User: The target is a bacterial SCP2 domain-containing protein: MEFTALLSFLVSIFDGAAKTNENFKKFLMGHECAIVIKTKDNKLGKRFIFKGGQFSADDALSDFDAAMVWSDETTAFNGMKDGEEGIKRALQNHFVSIDGKVHDFTWFGAVLKFCTT

The starting nanobody is: QLQLVESGGGLVQAGGSLRLSCTASGRPDTMGWFRQGPGKEREFVALITSKGNSTYYADSVKGRFTISRDNAKNTLYLQMNSLKSEDTAVYYCAARVIREGSSWFSFYWGKGTRVTVSS

Backbone model:
Amino acid sequence: MEFTALLSFLVSIFDGAAKTNENFKKFLMGHECAIVIKTKDNKLGKRFIFKGGQFSADDALSDFDAAMVWSDETTAFNGMKDGEEGIKRALQNHFVSIDGKVHDFTWFGAVLKFCTT
Amino acid sequence: QLQLVESGGGLVQAGGSLRLSCTASGRPDTMGWFRQGPGKEREFVALITSKGNSTYYADSVKGRFTISRDNAKNTLYLQMNSLKSEDTAVYYCAARVIREGSSWFSFYWGKGTRVTVSS
């Protein structure tokens, strides 16, 4: 419940910025990838797609360049709501794992940072 | 820790108007409204940037709802006009707070305020 709402908030931020912020559109031209944030049972998640300077999202959780895989919904929300430090703690405690290309996940962090500045 | 307190919900007839408020205990960056109707998942309604210069709306409310903020009062508003029965939901204030030196942000949600639109 809370995890799904958090993912919707992220989608709304990126979708809004991609439609209204020309500098963000130019920034997105620099890289293409698909990032998934999901639970390990594949029941909950979102795929974030950055292609051709555009942003989109869907529920295809098995096709990605990088994925953040959480042990369950509650751990996912508790980790992500505290930002980078929450995610770092979750990695250290094995509540979350990264699957795929680390560079693409680092790019996702840069996208988030751009949308906040 | 940011606190968000919504108010202004109530019972209103279809075609009517209602204004929701959300007071924050600090000054968040992006703020927004979400809602959860009976038997549905929480869905996006609107968001507004920290400066108030950019807004974004769900298609279902575009043209009827207006999001705004008063940064001097740390207060977010949602003006809801031409209300429909499908707008019946608990409305939640949402905000993000940017941490210095981080690529990620903290999320905060209020407890919600109930809006019931009767026909």
């Amino acid at each position: 419940m809370e995890f799904t709402a958090l993912l919707s908030f992220l989608v709304s931020i990126f979708d809004g910025a991609a439609k209204t912020n020309e500098n963000f559109k130019k920034f997105l031209m620099g890289h293409e990838c698909a990032i998934v944030i999901k639970t390990k049972d594949n029941k909950l998640g979102k795929r974030f797609i950055f292609k051709g300077g555009q942003f989109s999202a869907d529920d295809a959780l098995s096709d990605f360049d990088a994925a953040m895989v959480w042990s369950d919904e509650t751990t996912a929300f508790n980790g992500m709501k505290d930002g980078e430090e929450g995610i770092k703690r979750a990695l250290q405690n094995h509540f979350v794992s990264i699957d795929g290309k680390v560079h693409d996940f680092t790019w996702f962090g840069a996208v988030l940072k751009f949308c906040t500045t | 820790q940011l606190q968000l307190v919504e108010s202004g919900g109530g019972l209103v007839q279809a075609g009517g108007s209602l204004r929701l408020s959300c007071t924050a205990s600090g000054r968040p960056d992006t703020m927004g409204w979400f809602r959860q109707g009976p038997g549905k998942e929480r869905e996006f309604v609107a968001l507004i940037t920290s400066k108030g210069n950019s807004t974004y709306y769900a298609d279902s409310v575009k043209g009827r709802f207006t999001i705004s903020r008063d940064n001097a009062k740390n207060t977010l508003y949602l003006q809801m006009n031409s209300l429909k029965s499908e707008d019946t939901a608990v409305y939640y204030c949402a905000a993000r707070v940017i941490r210095e030196g981080s690529s990620w942000f903290s999320f905060y949600w209020g407890k919600g305020t109930r809006v019931t639109v009767s026909s």

All structures and binding effects here are computed, not measured.

Numbering sequentially along each chain, is the binder expected to attach better after mutating serine 54 to arginine?

Advisor: No, it is predicted to attach about as before. Ser54 has no stable target contact, while arginine rests against the target's Thr20 to no evident benefit. The starting design remains the baseline.

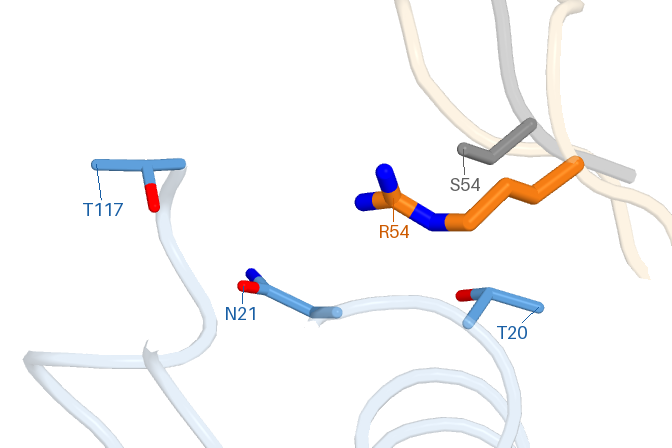
Serine 54 to arginine, with the old side chain gray, the new one orange, and target Thr20, Asn21 and Thr117 blue. The close-ups each come from a single predicted structure, whose polar contacts are dashed; a bond that most other predictions lack is treated as absent in the text.

User: Is serine 106 to tyrosine favourable or unfavourable for binding?

Advisor: Favourable, by prediction, and this mutant becomes the baseline. Serine only grazes the target's Lys81, Asp82 and Gly83, whereas tyrosine lies against Asp82 and Gly83, its broad ring probably covering that surface better. Binder Trp104 also gains a hydrogen bond to the target's Met80 backbone, while binder Thr30 and Phe105 reach target Ile13 and Leu6, respectively.

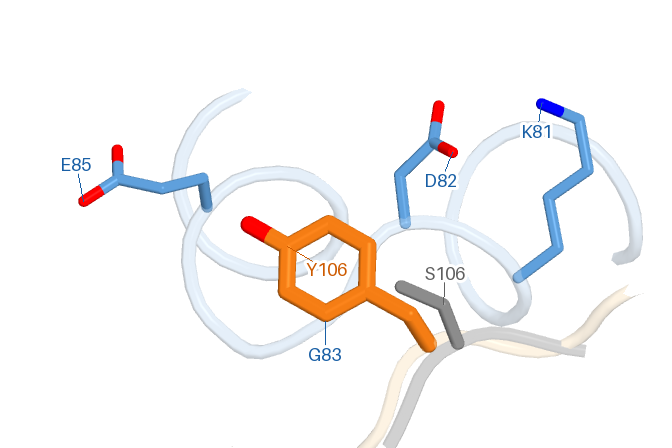
Serine 106 to tyrosine, beside target Lys81, Asp82 and Gly83.

User: Is the aspartate 29 to tyrosine mutant predicted to bind more strongly?

Advisor: No, it is predicted to bind more weakly, so Asp29 stays. Either side chain touches the target's Thr116. Binder Arg96 picks up that residue too, but the contacts of binder Thr30 with target Ile13 and binder Phe105 with target Leu6 disappear, which may account for the decline.

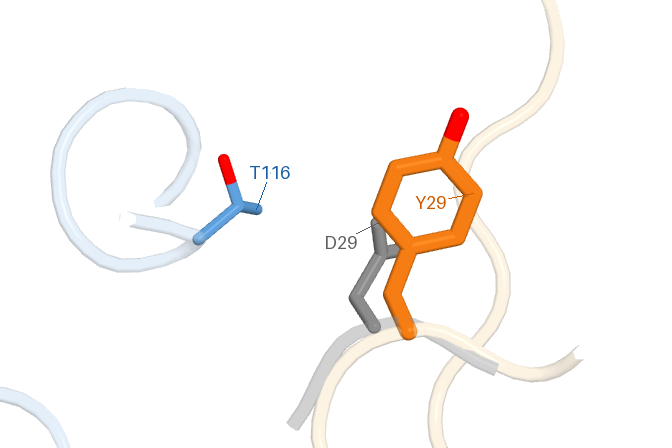
Aspartate 29 to tyrosine, beside target Thr116.

User: Is phenylalanine 107 to leucine an upgrade or a downgrade?

Advisor: A large predicted downgrade, and it is dropped. Phe107 sits among the target's Leu6, Phe9, Phe77 and Lys81, sharing a backbone hydrogen bond with Lys81. The mutant cannot be placed reliably on the target, so its contacts are unknown. Leucine may be too small to replace a ring between two aromatic neighbours.

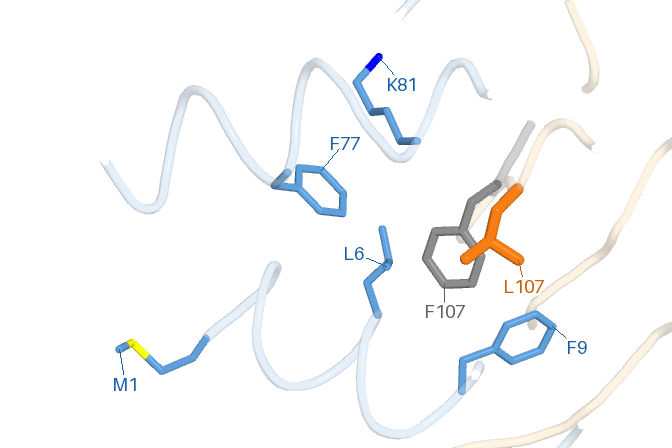
Phenylalanine 107 to leucine, with target Leu6, Phe9, Phe77 and Lys81.

User: Is alanine 95 to leucine an improvement or a regression over the baseline?

Advisor: A computed regression, so Ala95 stays. Alanine makes no lasting target contact, and leucine only brushes the target's Phe9. Meanwhile, binder Thr30, Tyr56 and Phe105 lose their respective packing against target Ile13, Asp15 and Leu6, suggesting that the bulk unsettles the binding face.

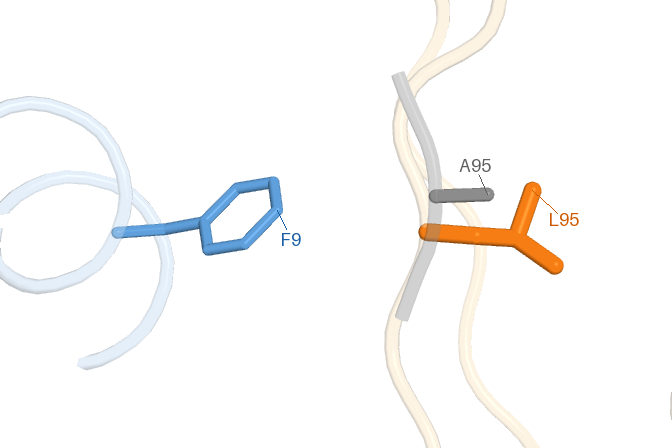
Alanine 95 to leucine, near target Phe9.

User: Does the binder attach better after mutating phenylalanine 105 to isoleucine?

Advisor: No, it is expected to attach less well, and Phe105 is retained. Phenylalanine meets the target's Leu6, Leu10 and Leu112 and shares a backbone hydrogen bond with its Gly83. Isoleucine keeps only Leu112, and binder Trp104 loses its hold on target Met80. The shorter, branched side chain apparently cannot span this hydrophobic patch.

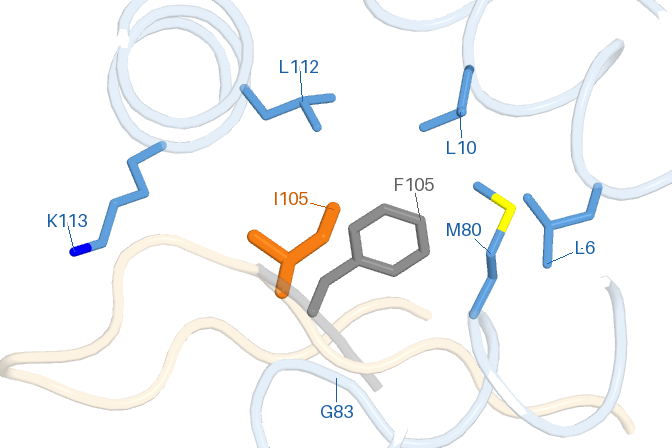
Phenylalanine 105 to isoleucine, with target Leu6, Leu10, Met80, Gly83 and Leu112.

User: State whether phenylalanine 107 to glutamine is favourable or unfavourable.

Advisor: Strongly unfavourable in the prediction, so the baseline stands. Where phenylalanine engages the target's Leu6, Phe9, Phe77 and Lys81, glutamine finds no consistent partner. The binder shifts, and its Phe34 leaves target Phe9. A polar amide seems poorly suited to this largely hydrophobic site.

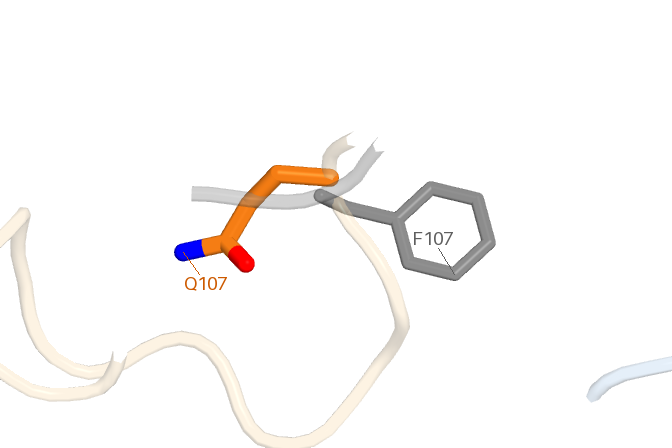
Phenylalanine 107 to glutamine, with the old binder superimposed on the new pose.

User: Is the arginine 96 to valine mutant predicted to bind more strongly?

Advisor: Yes, predicted binding is much stronger, making this the baseline. Arginine touches the target's Phe9 and Ile13 and hydrogen-bonds to the backbone of its Leu112 and Cys115. Valine keeps just Phe9. Among other rearrangements, binder Thr30 gains target Thr116, binder Ile98 trades target Thr116 for Lys113, and binder Trp104 trades target Leu112 for Met68.

Burying a charge is costly, so a compact hydrophobic residue may suit these surroundings better despite the lost hydrogen bonds.

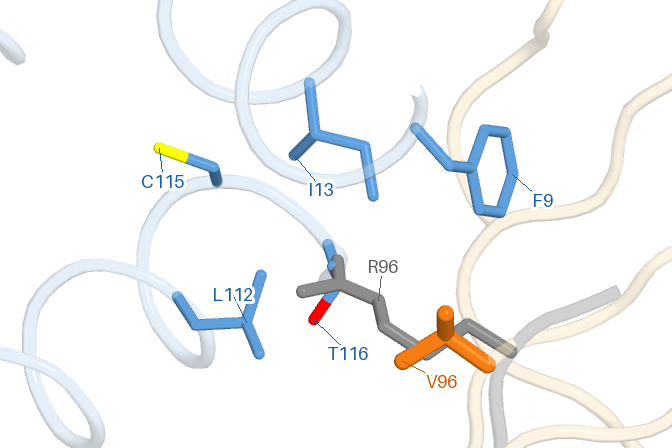
Arginine 96 to valine, with target Phe9, Ile13, Leu112 and Cys115.

User: Is serine 103 to threonine an upgrade or a downgrade?

Advisor: Neither; it is modelled as a sideways move and is not kept. Both residues hydrogen-bond to the target's Glu84 through backbone and side chain, so the shared hydroxyl appears to do the same job.

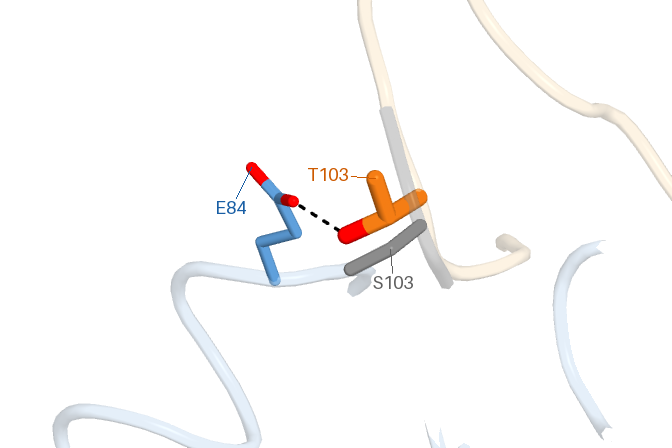
Serine 103 to threonine, beside target Glu84.

User: Is serine 102 to glutamate an improvement or a regression?

Advisor: Neither; it is predicted to perform on par, and Ser102 stays. Serine skims the target's Glu84. Glutamate presses against that residue and hydrogen-bonds to its backbone, but bringing two negative charges together may cancel the gain.

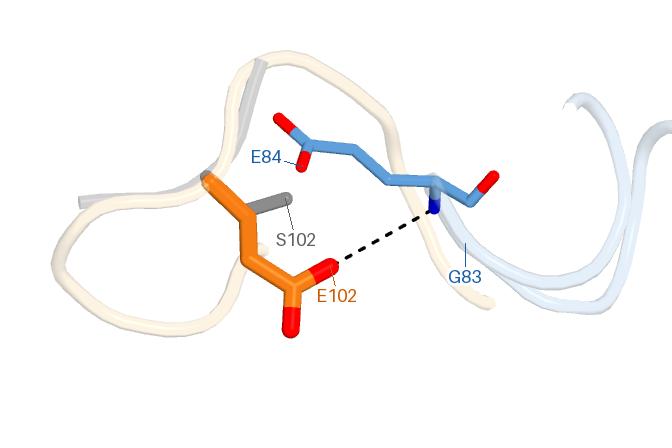
Serine 102 to glutamate, beside target Gly83 and Glu84.

User: Does mutating serine 102 to glutamine make the binder attach better?

Advisor: No, computed attachment is about as before, and the baseline is unchanged. Glutamine makes fuller contact with the target's Glu84 than serine does, without adding charge. Since neither replacement helps, this position seems to contribute little.

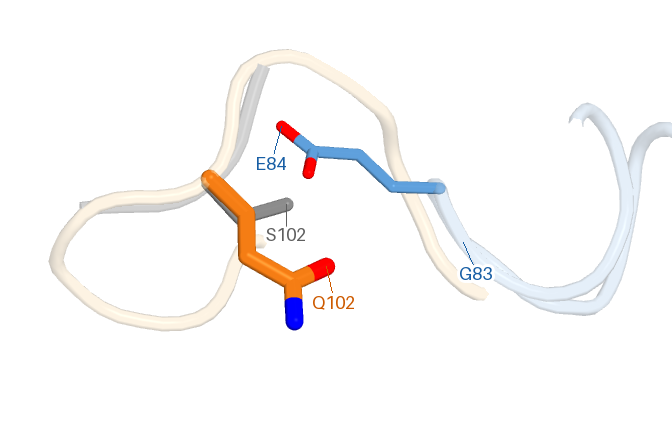
Serine 102 to glutamine, beside target Gly83 and Glu84.

User: Is leucine 47 to tryptophan favourable or unfavourable?

Advisor: It is predicted to be very unfavourable, so Leu47 stays. Leucine nestles against the target's Phe9, Ser12 and Ile13. Tryptophan adds a hydrogen bond to the Ser12 backbone but loses Phe9, and the binder moves. Binder Asp29 forms a salt bridge with target Lys113, while binder Ser103 loses its backbone hydrogen bond to target Glu84. The large ring probably does not fit the original arrangement.

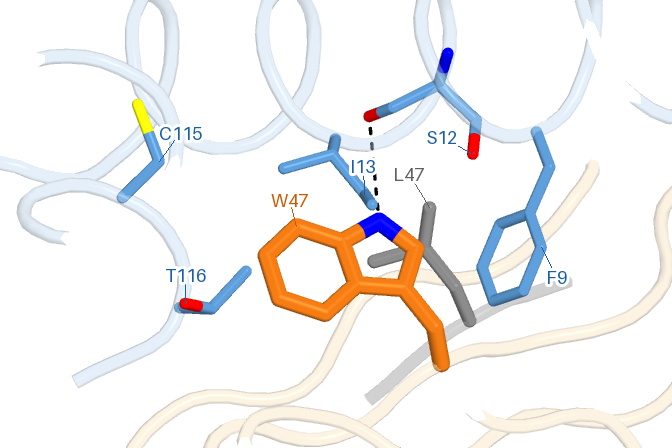
Leucine 47 to tryptophan, with target Phe9, Ser12 and Ile13.

User: Is the tyrosine 56 to histidine mutant predicted to bind more strongly?

Advisor: No, the prediction is comparable, and Tyr56 stays. Tyrosine lies along the target's Ser12, Asp15 and Gly16, hydrogen-bonding to Asp15. Histidine keeps only Ser12 and Gly16, and binder Ser50 loses its bond to the target's Thr116 backbone. Those hydrogen bonds appear dispensable.

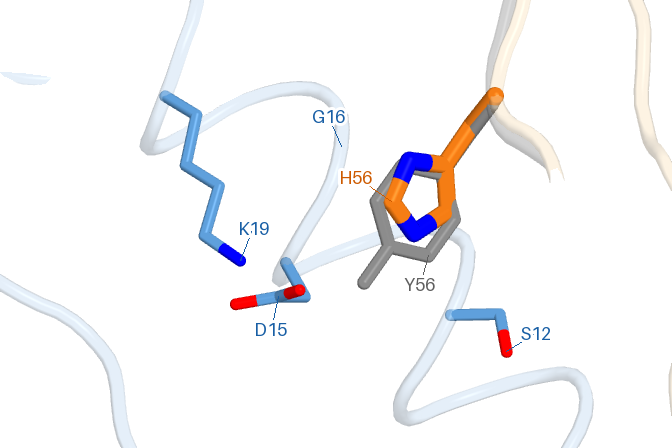
Tyrosine 56 to histidine, with target Ser12, Asp15 and Gly16.

User: Is alanine 94 to methionine an upgrade or a downgrade?

Advisor: A steep computed downgrade, and it is discarded. Alanine scarcely reaches the target's Phe9. Methionine makes fuller contact, but the binder repositions, its Thr30 and Phe44 leaving target Ile13 and Ser12. The longer side chain may act as a wedge. New salt bridges to target Lys113 and Glu84 do not compensate.

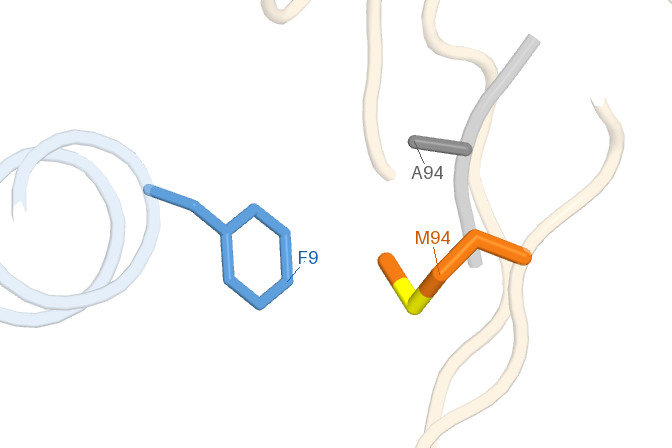
Alanine 94 to methionine, beside target Phe9.

User: Is phenylalanine 107 to tryptophan an improvement or a regression?

Advisor: A major predicted regression, so Phe107 stays. Tryptophan preserves the contacts with target Leu6, Phe9, Phe77 and Lys81, including the backbone hydrogen bond. Binder Ser50 and Tyr56 lose contacts with target Thr116 and Asp15, but similar losses are tolerated with histidine at binder position 56. The contacts therefore do not explain this drop.

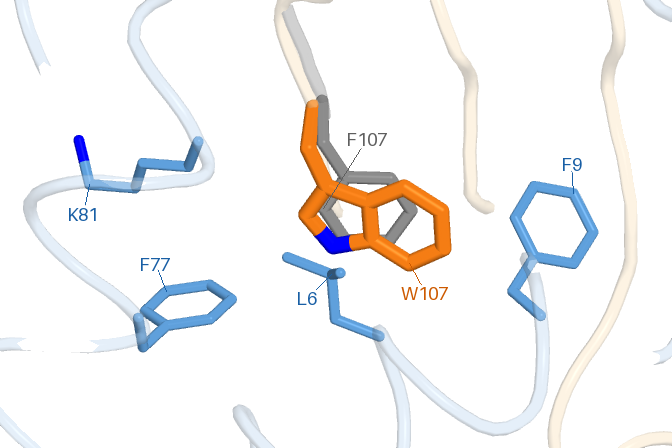
Phenylalanine 107 to tryptophan, with target Leu6, Phe9, Phe77 and Lys81.

User: After mutating serine 50 to threonine, does the binder attach better?

Advisor: No, it is expected to attach about as before, and Ser50 stays. Serine hydrogen-bonds to the backbone of the target's Thr116 and Thr117, whereas threonine only grazes Thr116. Binder Glu41 gains a bond to the target's Met1 backbone. Such bonds at the chain ends may offset each other or simply matter little.

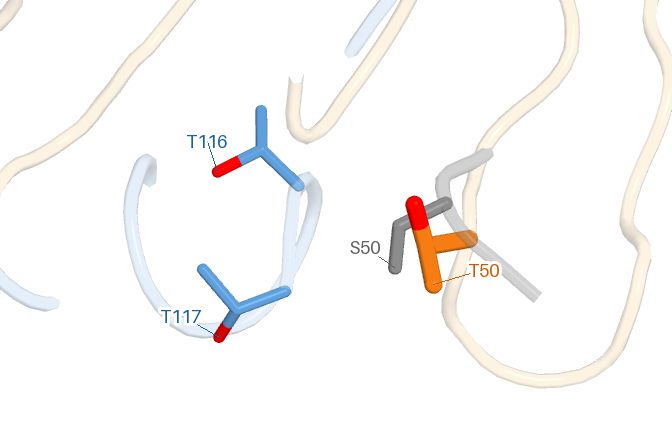
Serine 50 to threonine, beside target Thr116 and Thr117.

User: Which design is best overall?

Advisor: The one carrying serine 106 to tyrosine and arginine 96 to valine. It is predicted to bind far better than the start, with a confidently modelled interface: QLQLVESGGGLVQAGGSLRLSCTASGRPDTMGWFRQGPGKEREFVALITSKGNSTYYADSVKGRFTISRDNAKNTLYLQMNSLKSEDTAVYYCAAVVIREGSSWFYFYWGKGTRVTVSS

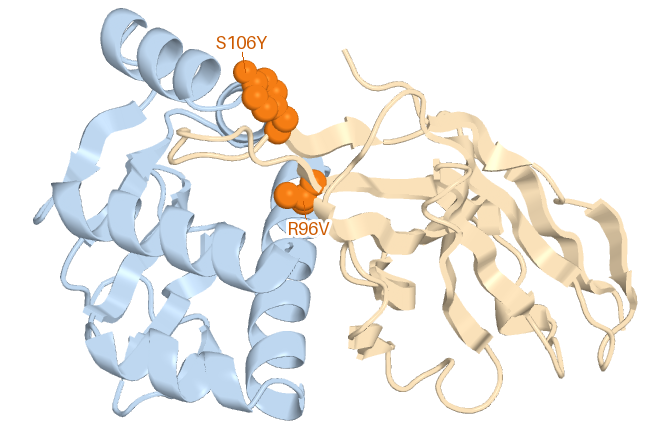
The final complex, with the target pale blue, the binder pale orange, and binder Val96 and Tyr106 as orange spheres.

User: What does this target want from a binder?

Advisor: The predictions favour an aromatic run against the target's helices. Phenylalanine is preferred at binder position 105, facing target Leu6, Leu10 and Leu112, and especially at 107, facing target Phe9 and Phe77, where smaller, polar and larger replacements all fare much worse. Binder Tyr106 covers target Asp82 and Gly83. Binder Trp104 reaches target Met68, Ile87 and Phe108, though no mutant tests it.

Around the target's Phe9, the predictions favour modest nonpolar side chains on the binder: valine rather than arginine at 96, leucine at 47, and alanine at 94 and 95. Added bulk is best avoided at those last three, as is tyrosine at 29. The mutations tried at binder positions 50, 54, 56, 102 and 103 change little, suggesting that a close hydrophobic fit matters more here than extra hydrogen bonds.